Scientist: The target is a DUF4878 domain-containing protein: MKKLNLYPYCAAVLVFIFLSCDSESTIDNATSFDSKISDFSDEPATKHVNFNHPVKVVESVFEAARTYNLEILNNLCDPFGENNDASRKICELSDDEIDIFVHEFSEGMILDNVMIKGDTARVPIRYGINGDKESIITLIKREKKWFILNF

The starting antibody Fv, with heavy (HC) and light (LC) chains each numbered sequentially, is: VH: QVQLVESGPALVKPTQTLTLTCSFSGFPLNVERIALSWIRQPPGKALEWLALIDHDDDKDYSSSLKTRLTISKDTSKSQVVLTMTNMDPVDTATYYCARIWIYGSPKYARLNLWGRGTLVTVSS VL: QPVLTQPPSASGTPGQRVTISCSGSSSNIGSFAVSWYQQVPGTAPKLLIYGNSKRRSGVPDRFSGSKSATSASLAISGLQSEDEADYYCAANDSSLSLATVFGGGTKLTVL

This is the structural model for those sequences.
């Protein structure tokens, strides 16, 4: 299947950062390409993101870059909106910034000395086109799920 | 550098076959979210979609031109090739290569990168 | 013939608001997000508005897009001379999979 479904999102208390409840837009008729449309999943765009672990959330940023699956980025940020400007820019990536983001993060890696204390985590990373940049991603736990707070 | 560059003949005689090459750089064409399209524009007229090819080699063609068009890709050369048979003076146009980006699903697909275009004149 | 219908021309004076309409059907605009492309004469088109109403980075907020049922609209407030260009609406069509159907284009003149 070459086409992707949008998961219809229905309200729950913690889905404020999901896209609004949006029905799968199915393309109607069965042709060779159209018949593949019926294989579209109803799953949310973030179904493969492991929100239970701060390292897995950071890995999802790198995987998104490698696959151009950038629609998930909007849901990785703090649902309470306490992101700094740098992290918000990643979560709300503009169309003209996608190639820069992919080049900066597709070969990103997590470094030693990940620190998890209570509801906060600090995940050191190396990134950049030539692996020449380092940063610490700060995450916060909300309702047993981890979200990116600061870059 | 992220870009698309169209190349091919500037002049083609009626009945000849046109071959256009789109060279892409700075992004892959083997990921689900990316496809590549050809669009043309006769002088002073509207944009007309011609063909597309996606990561899995699935193809679509303009229904009115389908019997004349063939699209293919060579990922080892980072190229997509369009062939159009039986050219006629009415096919004189600027031919563009453009990238389709699929944000989530085809519902939100858009052409977020364009080449500069190449003018093809069909004349005796 | 273009699948989507746009007025062939529009005009305004500096500072005014101009609206460009785009009419389609349930198989395209009614089902798919609308994009708008700006084409300055002698150059390739570039994406201006996507997702019905979202601006690309660097596009002034005086450009706005909207959609209602099977019609879309591009509005330009505070019109400036550099806004003089051709404007195309576009969407996918359910009969064509990932293929883009375009409007006929609107030549905007700033008087």
């Amino acid at each position: 299947m070459k086409k992707l479904n949008l998961y219809p999102y229905c309200a729950a208390v913690l889905v404020f950062i999901f896209l609004s409840c949006d029905s799968e837009s199915t393309i109607d008729n069965a042709t060779s390409f159209d018949s593949k449309i019926s294989d579209f999943s109803d799953e949310p765009a973030t179904k493969h993101v492991n929100f239970n672990h701060p390292v897995k959330v950071v890995e999802s940023v790198f995987e998104a870059a490698r696959t151009y699956n950038l629609e998930i980025l909007n849901n990785l940020c703090d649902p309470f909106g306490e992101n700094n400007d740098a992290s918000r820019k990643i979560c709300e990536l503009s169309d003209d910034e996608i190639d820069i983001f992919v080049h900066e993060f597709s070969e990103g890696m997590i470094l030693d000395n990940v620190m998890i204390k209570g509801d906060t985590a600090r995940v050191p990373i190396r990134y950049g086109i030539n692996g020449d940049k380092e940063s610490i991603i700060t995450l916060i736990k909300r309702e047993k799920k981890w979200f990116i707070l600061n870059f | 550098q992220v870009q698309l560059v169209e190349s091919g003949p500037a002049l083609v005689k009626p009945t000849q076959t046109l071959t256009l090459t789109c060279s892409f750089s700075g992004f892959p064409l083997n990921v689900e979210r990316i496809a590549l399209s050809w669009i043309r524009q006769p002088p002073g007229k509207a944009l007309e979609w011609l063909a597309l090819i996606d990561h899995d080699d699935d193809k679509d063609y303009s229904s009115s031109l389908k019997t004349r068009l063939t699209i293919s890709k060579d990922t080892s050369k980072s190229q997509v090739v369009l062939t159009m048979t039986n050219m006629d003076p009415v096919d004189t146009a600027t031919y563009y290569c453009a990238r389709i980006w699929i944000y989530g699903s085809p519902k939100y697909a858009r052409l977020n990168l364009w080449g500069r275009g190449t003018l093809v004149t069909v004349s005796s | 013939q273009p699948v989507l219908t746009q007025p062939p021309s529009a005009s305004g004076t500096p500072g005014q608001r101009v609206t460009i309409s785009c009419s389609g059907s349930s198989s395209n605009i009614g089902s798919f997000a609308v994009s708008w492309y700006q084409q300055v004469p002698g150059t390739a088109p570039k994406l201006l508005i996507y997702g019905n109403s979202k601006r690309r980075s660097g596009v002034p907020d005086r450009f706005s897009g909207s959609k209602s049922a099977t019609s879309a609209s591009l509005a330009i407030s505070g019109l400036q001379s550099e806004d003089e260009a051709d404007y195309y609406c576009a969407a996918n069509d359910s009969s064509l999979s990932l293929a883009t159907v375009f409007g006929g284009g609107t030549k905007l003149t700033v008087l």

Colleague: All structures and binding effects here are computed predictions rather than measurements.

Scientist: What happens with HC G104A and HC R110G, both in CDR-H3?

Colleague: The pair is predicted to be harmful. HC 104 trades a backbone hydrogen bond to target E71 for packing, and HC 110 loses its salt bridge to target D95. Other residues reach D95 as the pose shifts, apparently without compensating.

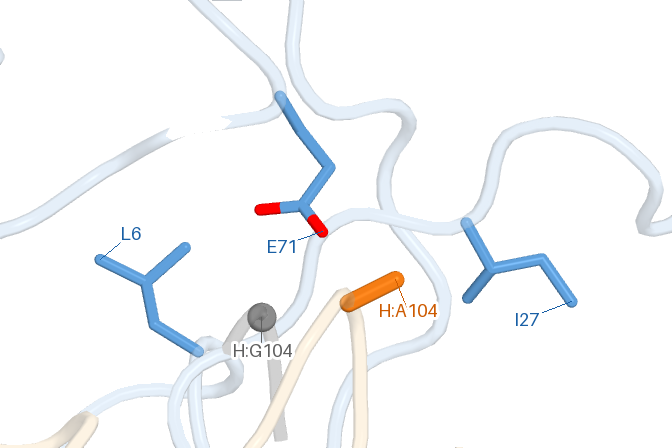
HC G104A near target L6, I27 and E71, with the old side chain gray, the new orange and target residues blue. Here and below, any dashes link polar atoms that lie close in one sampled model; the text follows the consensus of the predictions, so the two can differ.

Scientist: And HC R33K in CDR-H1 with LC S31N in CDR-L1?

Colleague: The modelled interaction gets weaker. Lysine keeps the salt bridge to target E71 but loses the hydrogen bond to target N69 and some packing. LC 31 has no stable contact either way, so charge alone probably cannot replace arginine's branched head.

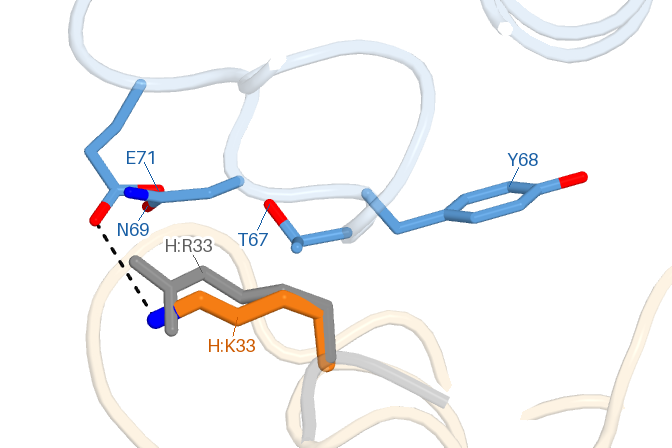
HC R33K beside target Y68, N69 and E71.

Scientist: What about LC S57G in CDR-L2 with LC S97P in CDR-L3?

Colleague: This variant is predicted to be helpful and becomes the current lead. Glycine keeps the backbone hydrogen bonds to target S94 and D96, proline gains packing against target K36, and HC E32 meets target F40. Neither edit can be credited alone.

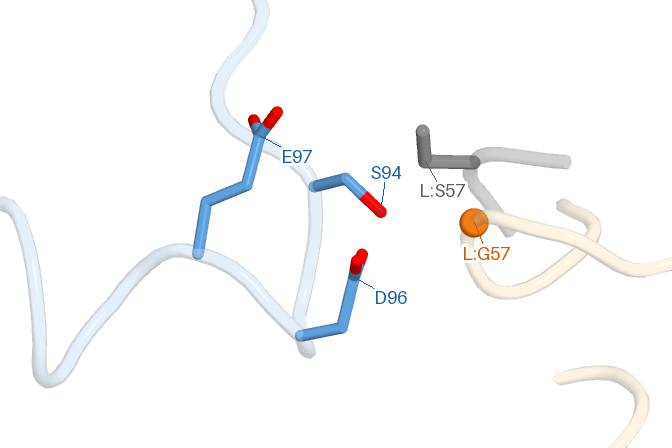
LC S57G beside target S94, D96 and E97.

Scientist: Next door in CDR-L2, what does LC R56F do?

Colleague: The modelled interaction gets stronger, and the edit is kept. Arginine rested against target D96, while phenylalanine lies against both D95 and D96. That broader packing seems to outweigh the lost hydrogen bond between LC G57 and target S94.

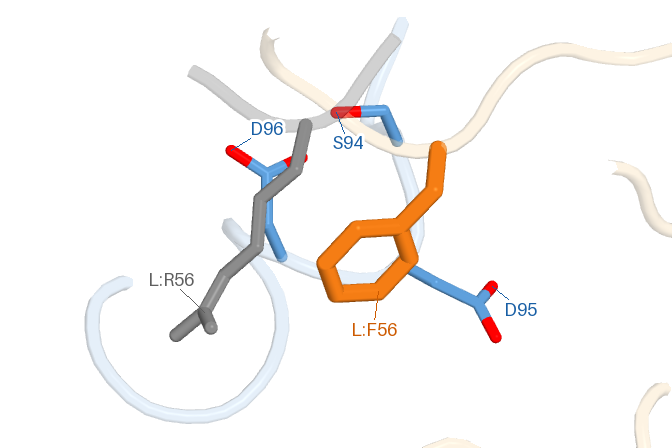
LC R56F beside target S94, D95 and D96.

Scientist: How about HC P106Y in CDR-H3 with LC S95Y in CDR-L3?

Colleague: They are predicted to be very harmful. The proline sat against target I37 and F40, and the serine grazed target S32. The variant cannot be placed reliably, so crowding or lost loop rigidity is only a guess.

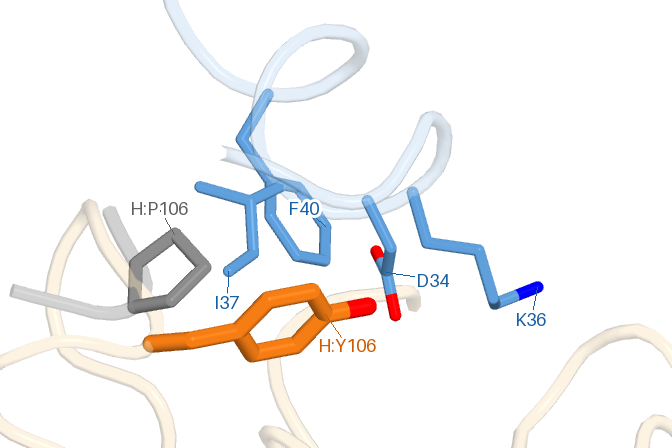
HC P106Y overlaid on the earlier pose, near target I37 and F40.

Scientist: What of HC G104E with LC S26R in CDR-L1?

Colleague: The modelled interaction gets much weaker. In the current lead, the glycine only brushes target F40 and E71. Glutamate makes a backbone hydrogen bond to E71, but HC E32, R33 and I102 all lose their packing on F40. LC 26 makes no lasting contact before or after.

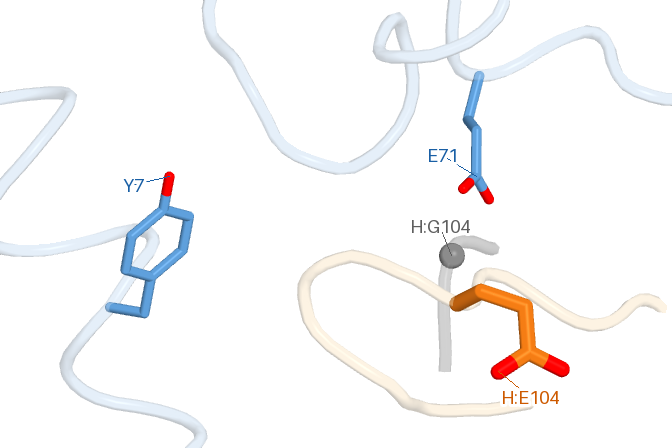
HC G104E near target Y7 and E71.

Scientist: And LC S53I in CDR-L2 with LC S94E in CDR-L3?

Colleague: They are predicted to be harmless, but bring no gain and are dropped. LC 53 loses a faint contact with target D22, LC 94 leaves target F33, and HC R33 loses its hydrogen bond to target N69. The contacts don't explain why this costs so little.

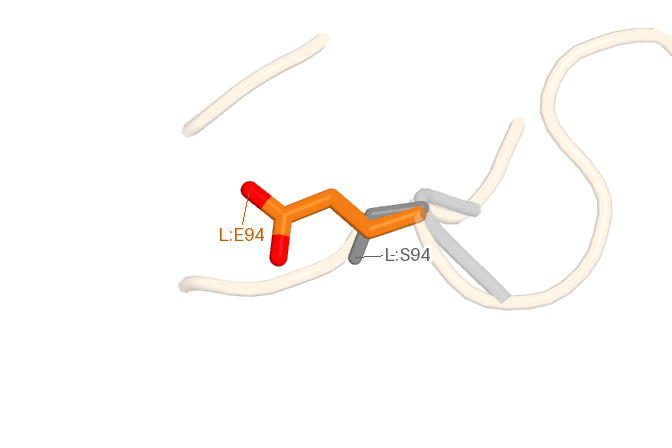
LC S94E, with no target residue close enough to show.

Scientist: What do HC G104Y and LC S26N do?

Colleague: Together they are predicted to be very harmful. Tyrosine's backbone bonds to target E71 and LC 26 stays uninvolved, but the same packing on target F40 disappears as with glutamate. The loop may need glycine's small size or flexibility, though each replacement comes with a second edit.

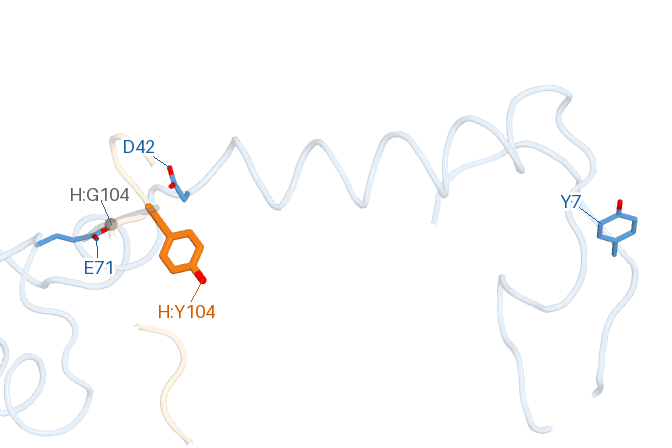
HC G104Y near target Y7, D42 and E71.

Scientist: How does HC I34W fare alone, in CDR-H1?

Colleague: It makes the modelled interaction far weaker. Isoleucine nestled against target Y68, whereas tryptophan yields no trustworthy pose. The large ring probably doesn't fit there.

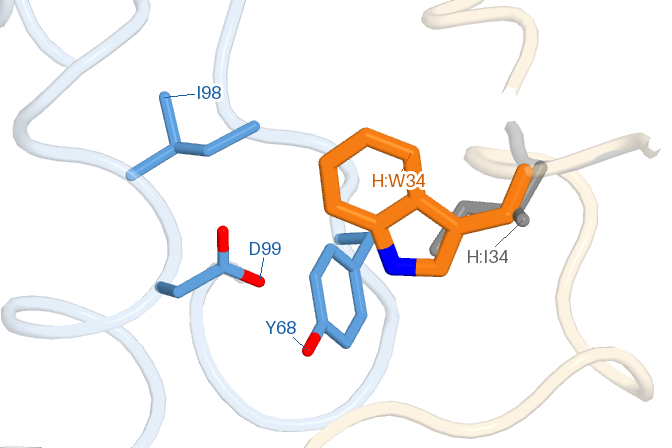
HC I34W overlaid on the earlier pose, near target Y68, I98 and D99.

Scientist: And HC F27V in CDR-H1 with LC G30L in CDR-L1?

Colleague: That variant is predicted to be very harmful. HC 27 still grazes target Y68 but no longer D99, and LC 30 has no stable contact either way. HC W101 gains packing on target D95 but loses it on Y68, and HC R33 leaves target F40. Perhaps phenylalanine braces the loop from within.

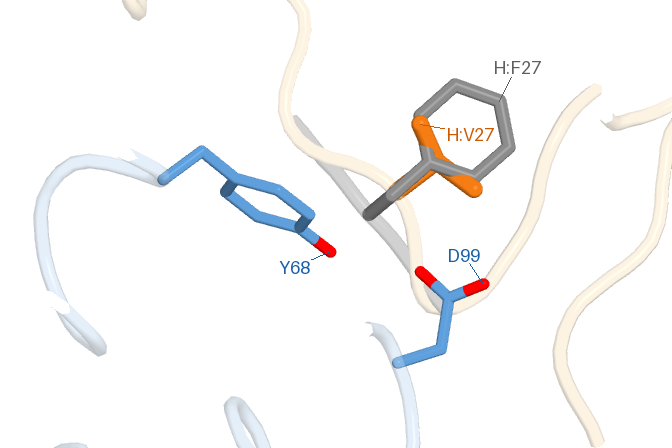
HC F27V near target Y68 and D99.

Scientist: What about HC Y108F in CDR-H3?

Colleague: The modelled interaction is essentially unchanged, so the current lead stays. A marginal contact with target E24 goes, as does LC P97's packing on target I37. The hydroxyl appears dispensable.

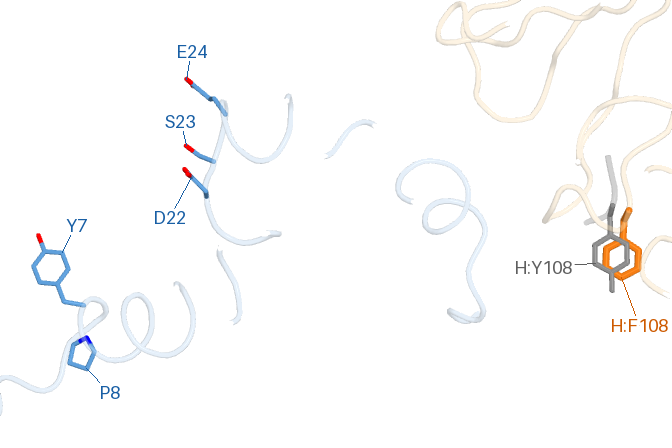
HC Y108F near target D22, S23 and E24.

Scientist: In the same loop, what does HC W101Y do?

Colleague: It is predicted to be helpful and joins the current lead. Tryptophan lay against target Y68, L70 and I98. Tyrosine gives up L70, keeps the other two and adds a hydrogen bond to the Y68 backbone. A smaller ring with a hydroxyl seems to suit this partly polar spot.

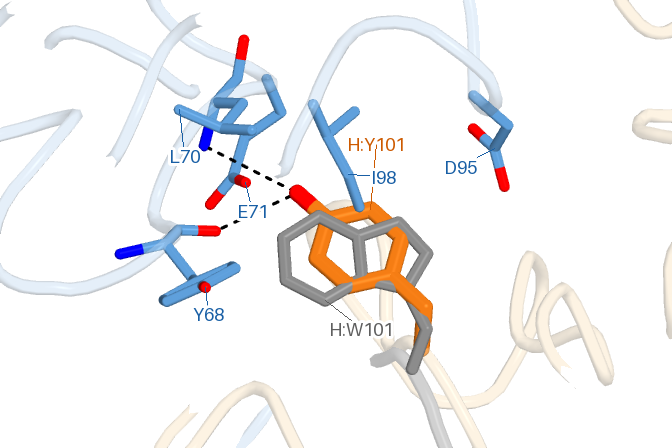
HC W101Y among target Y68, L70 and I98.

Scientist: Suppose HC R33Y is combined with the reversion LC F56R?

Colleague: The modelled interaction gets much weaker, and no reliable pose emerges. Tyrosine cannot reproduce HC R33's salt bridge to target E71, and the reversion removes the ring that covered target D95 and D96. Both may contribute.

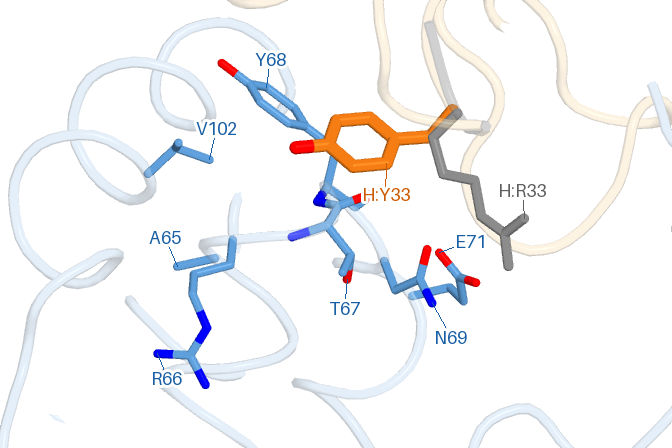
HC R33Y overlaid on the earlier pose, near target Y68, N69 and E71.

Scientist: How about HC P28Y in CDR-H1 with LC F56H?

Colleague: The pair is predicted to be very harmful. Tyrosine loses proline's contact with target Y68. Histidine keeps the packing on target D95 and D96 and adds a hydrogen bond to D95, but HC N112 and LC Y50 lose theirs to that residue. One new bond apparently cannot offset those losses.

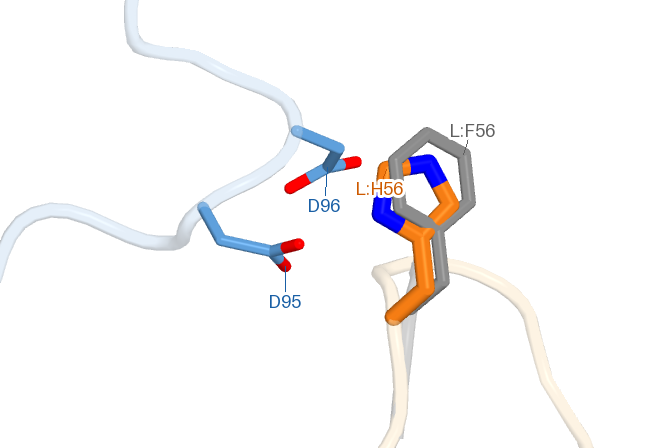
LC F56H beside target D95 and D96.

Scientist: And HC D58E in CDR-H2?

Colleague: It is predicted to be harmless, but is not carried forward. Aspartate only skimmed target M1 and glutamate holds no contact, suggesting a peripheral position.

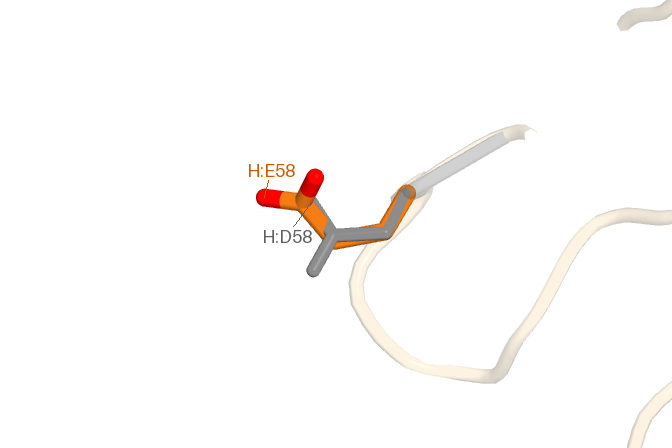
HC D58E, with no target residue close enough to show.

Scientist: Which design is best overall?

Colleague: The one with HC W101Y and LC R56F, S57G and S97P, whose modelled interaction is far stronger than at the start: VH: QVQLVESGPALVKPTQTLTLTCSFSGFPLNVERIALSWIRQPPGKALEWLALIDHDDDKDYSSSLKTRLTISKDTSKSQVVLTMTNMDPVDTATYYCARIYIYGSPKYARLNLWGRGTLVTVSS VL: QPVLTQPPSASGTPGQRVTISCSGSSSNIGSFAVSWYQQVPGTAPKLLIYGNSKRFGGVPDRFSGSKSATSASLAISGLQSEDEADYYCAANDSSLPLATVFGGGTKLTVL

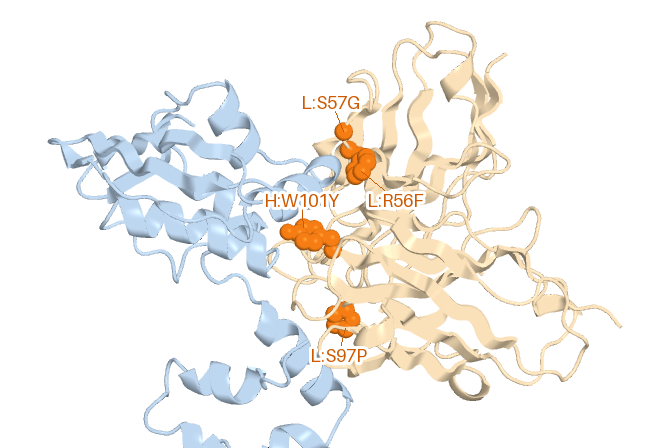
The final complex, with the target pale blue, the binder pale orange and the changed side chains as orange spheres.

Scientist: So what does this target want from a binder?

Colleague: The predictions favor close packing around target Y68 from compact HC P28, V31 and I34, plus a tyrosine at HC 101 to bond with its backbone. They favor arginines at HC 33, 99 and 110, paired with target E71, D99 and D95 respectively. Phenylalanine suits LC 56, over target D95 and D96, while HC N112 and LC Y50 supply hydrogen bonds to D95.

They also favor preserving the packing on target F40 and keeping HC F27, G104 and P106, though that evidence comes from paired edits. They argue against a bulky ring at HC 34, and against gaining one hydrogen bond at the expense of the surrounding contacts.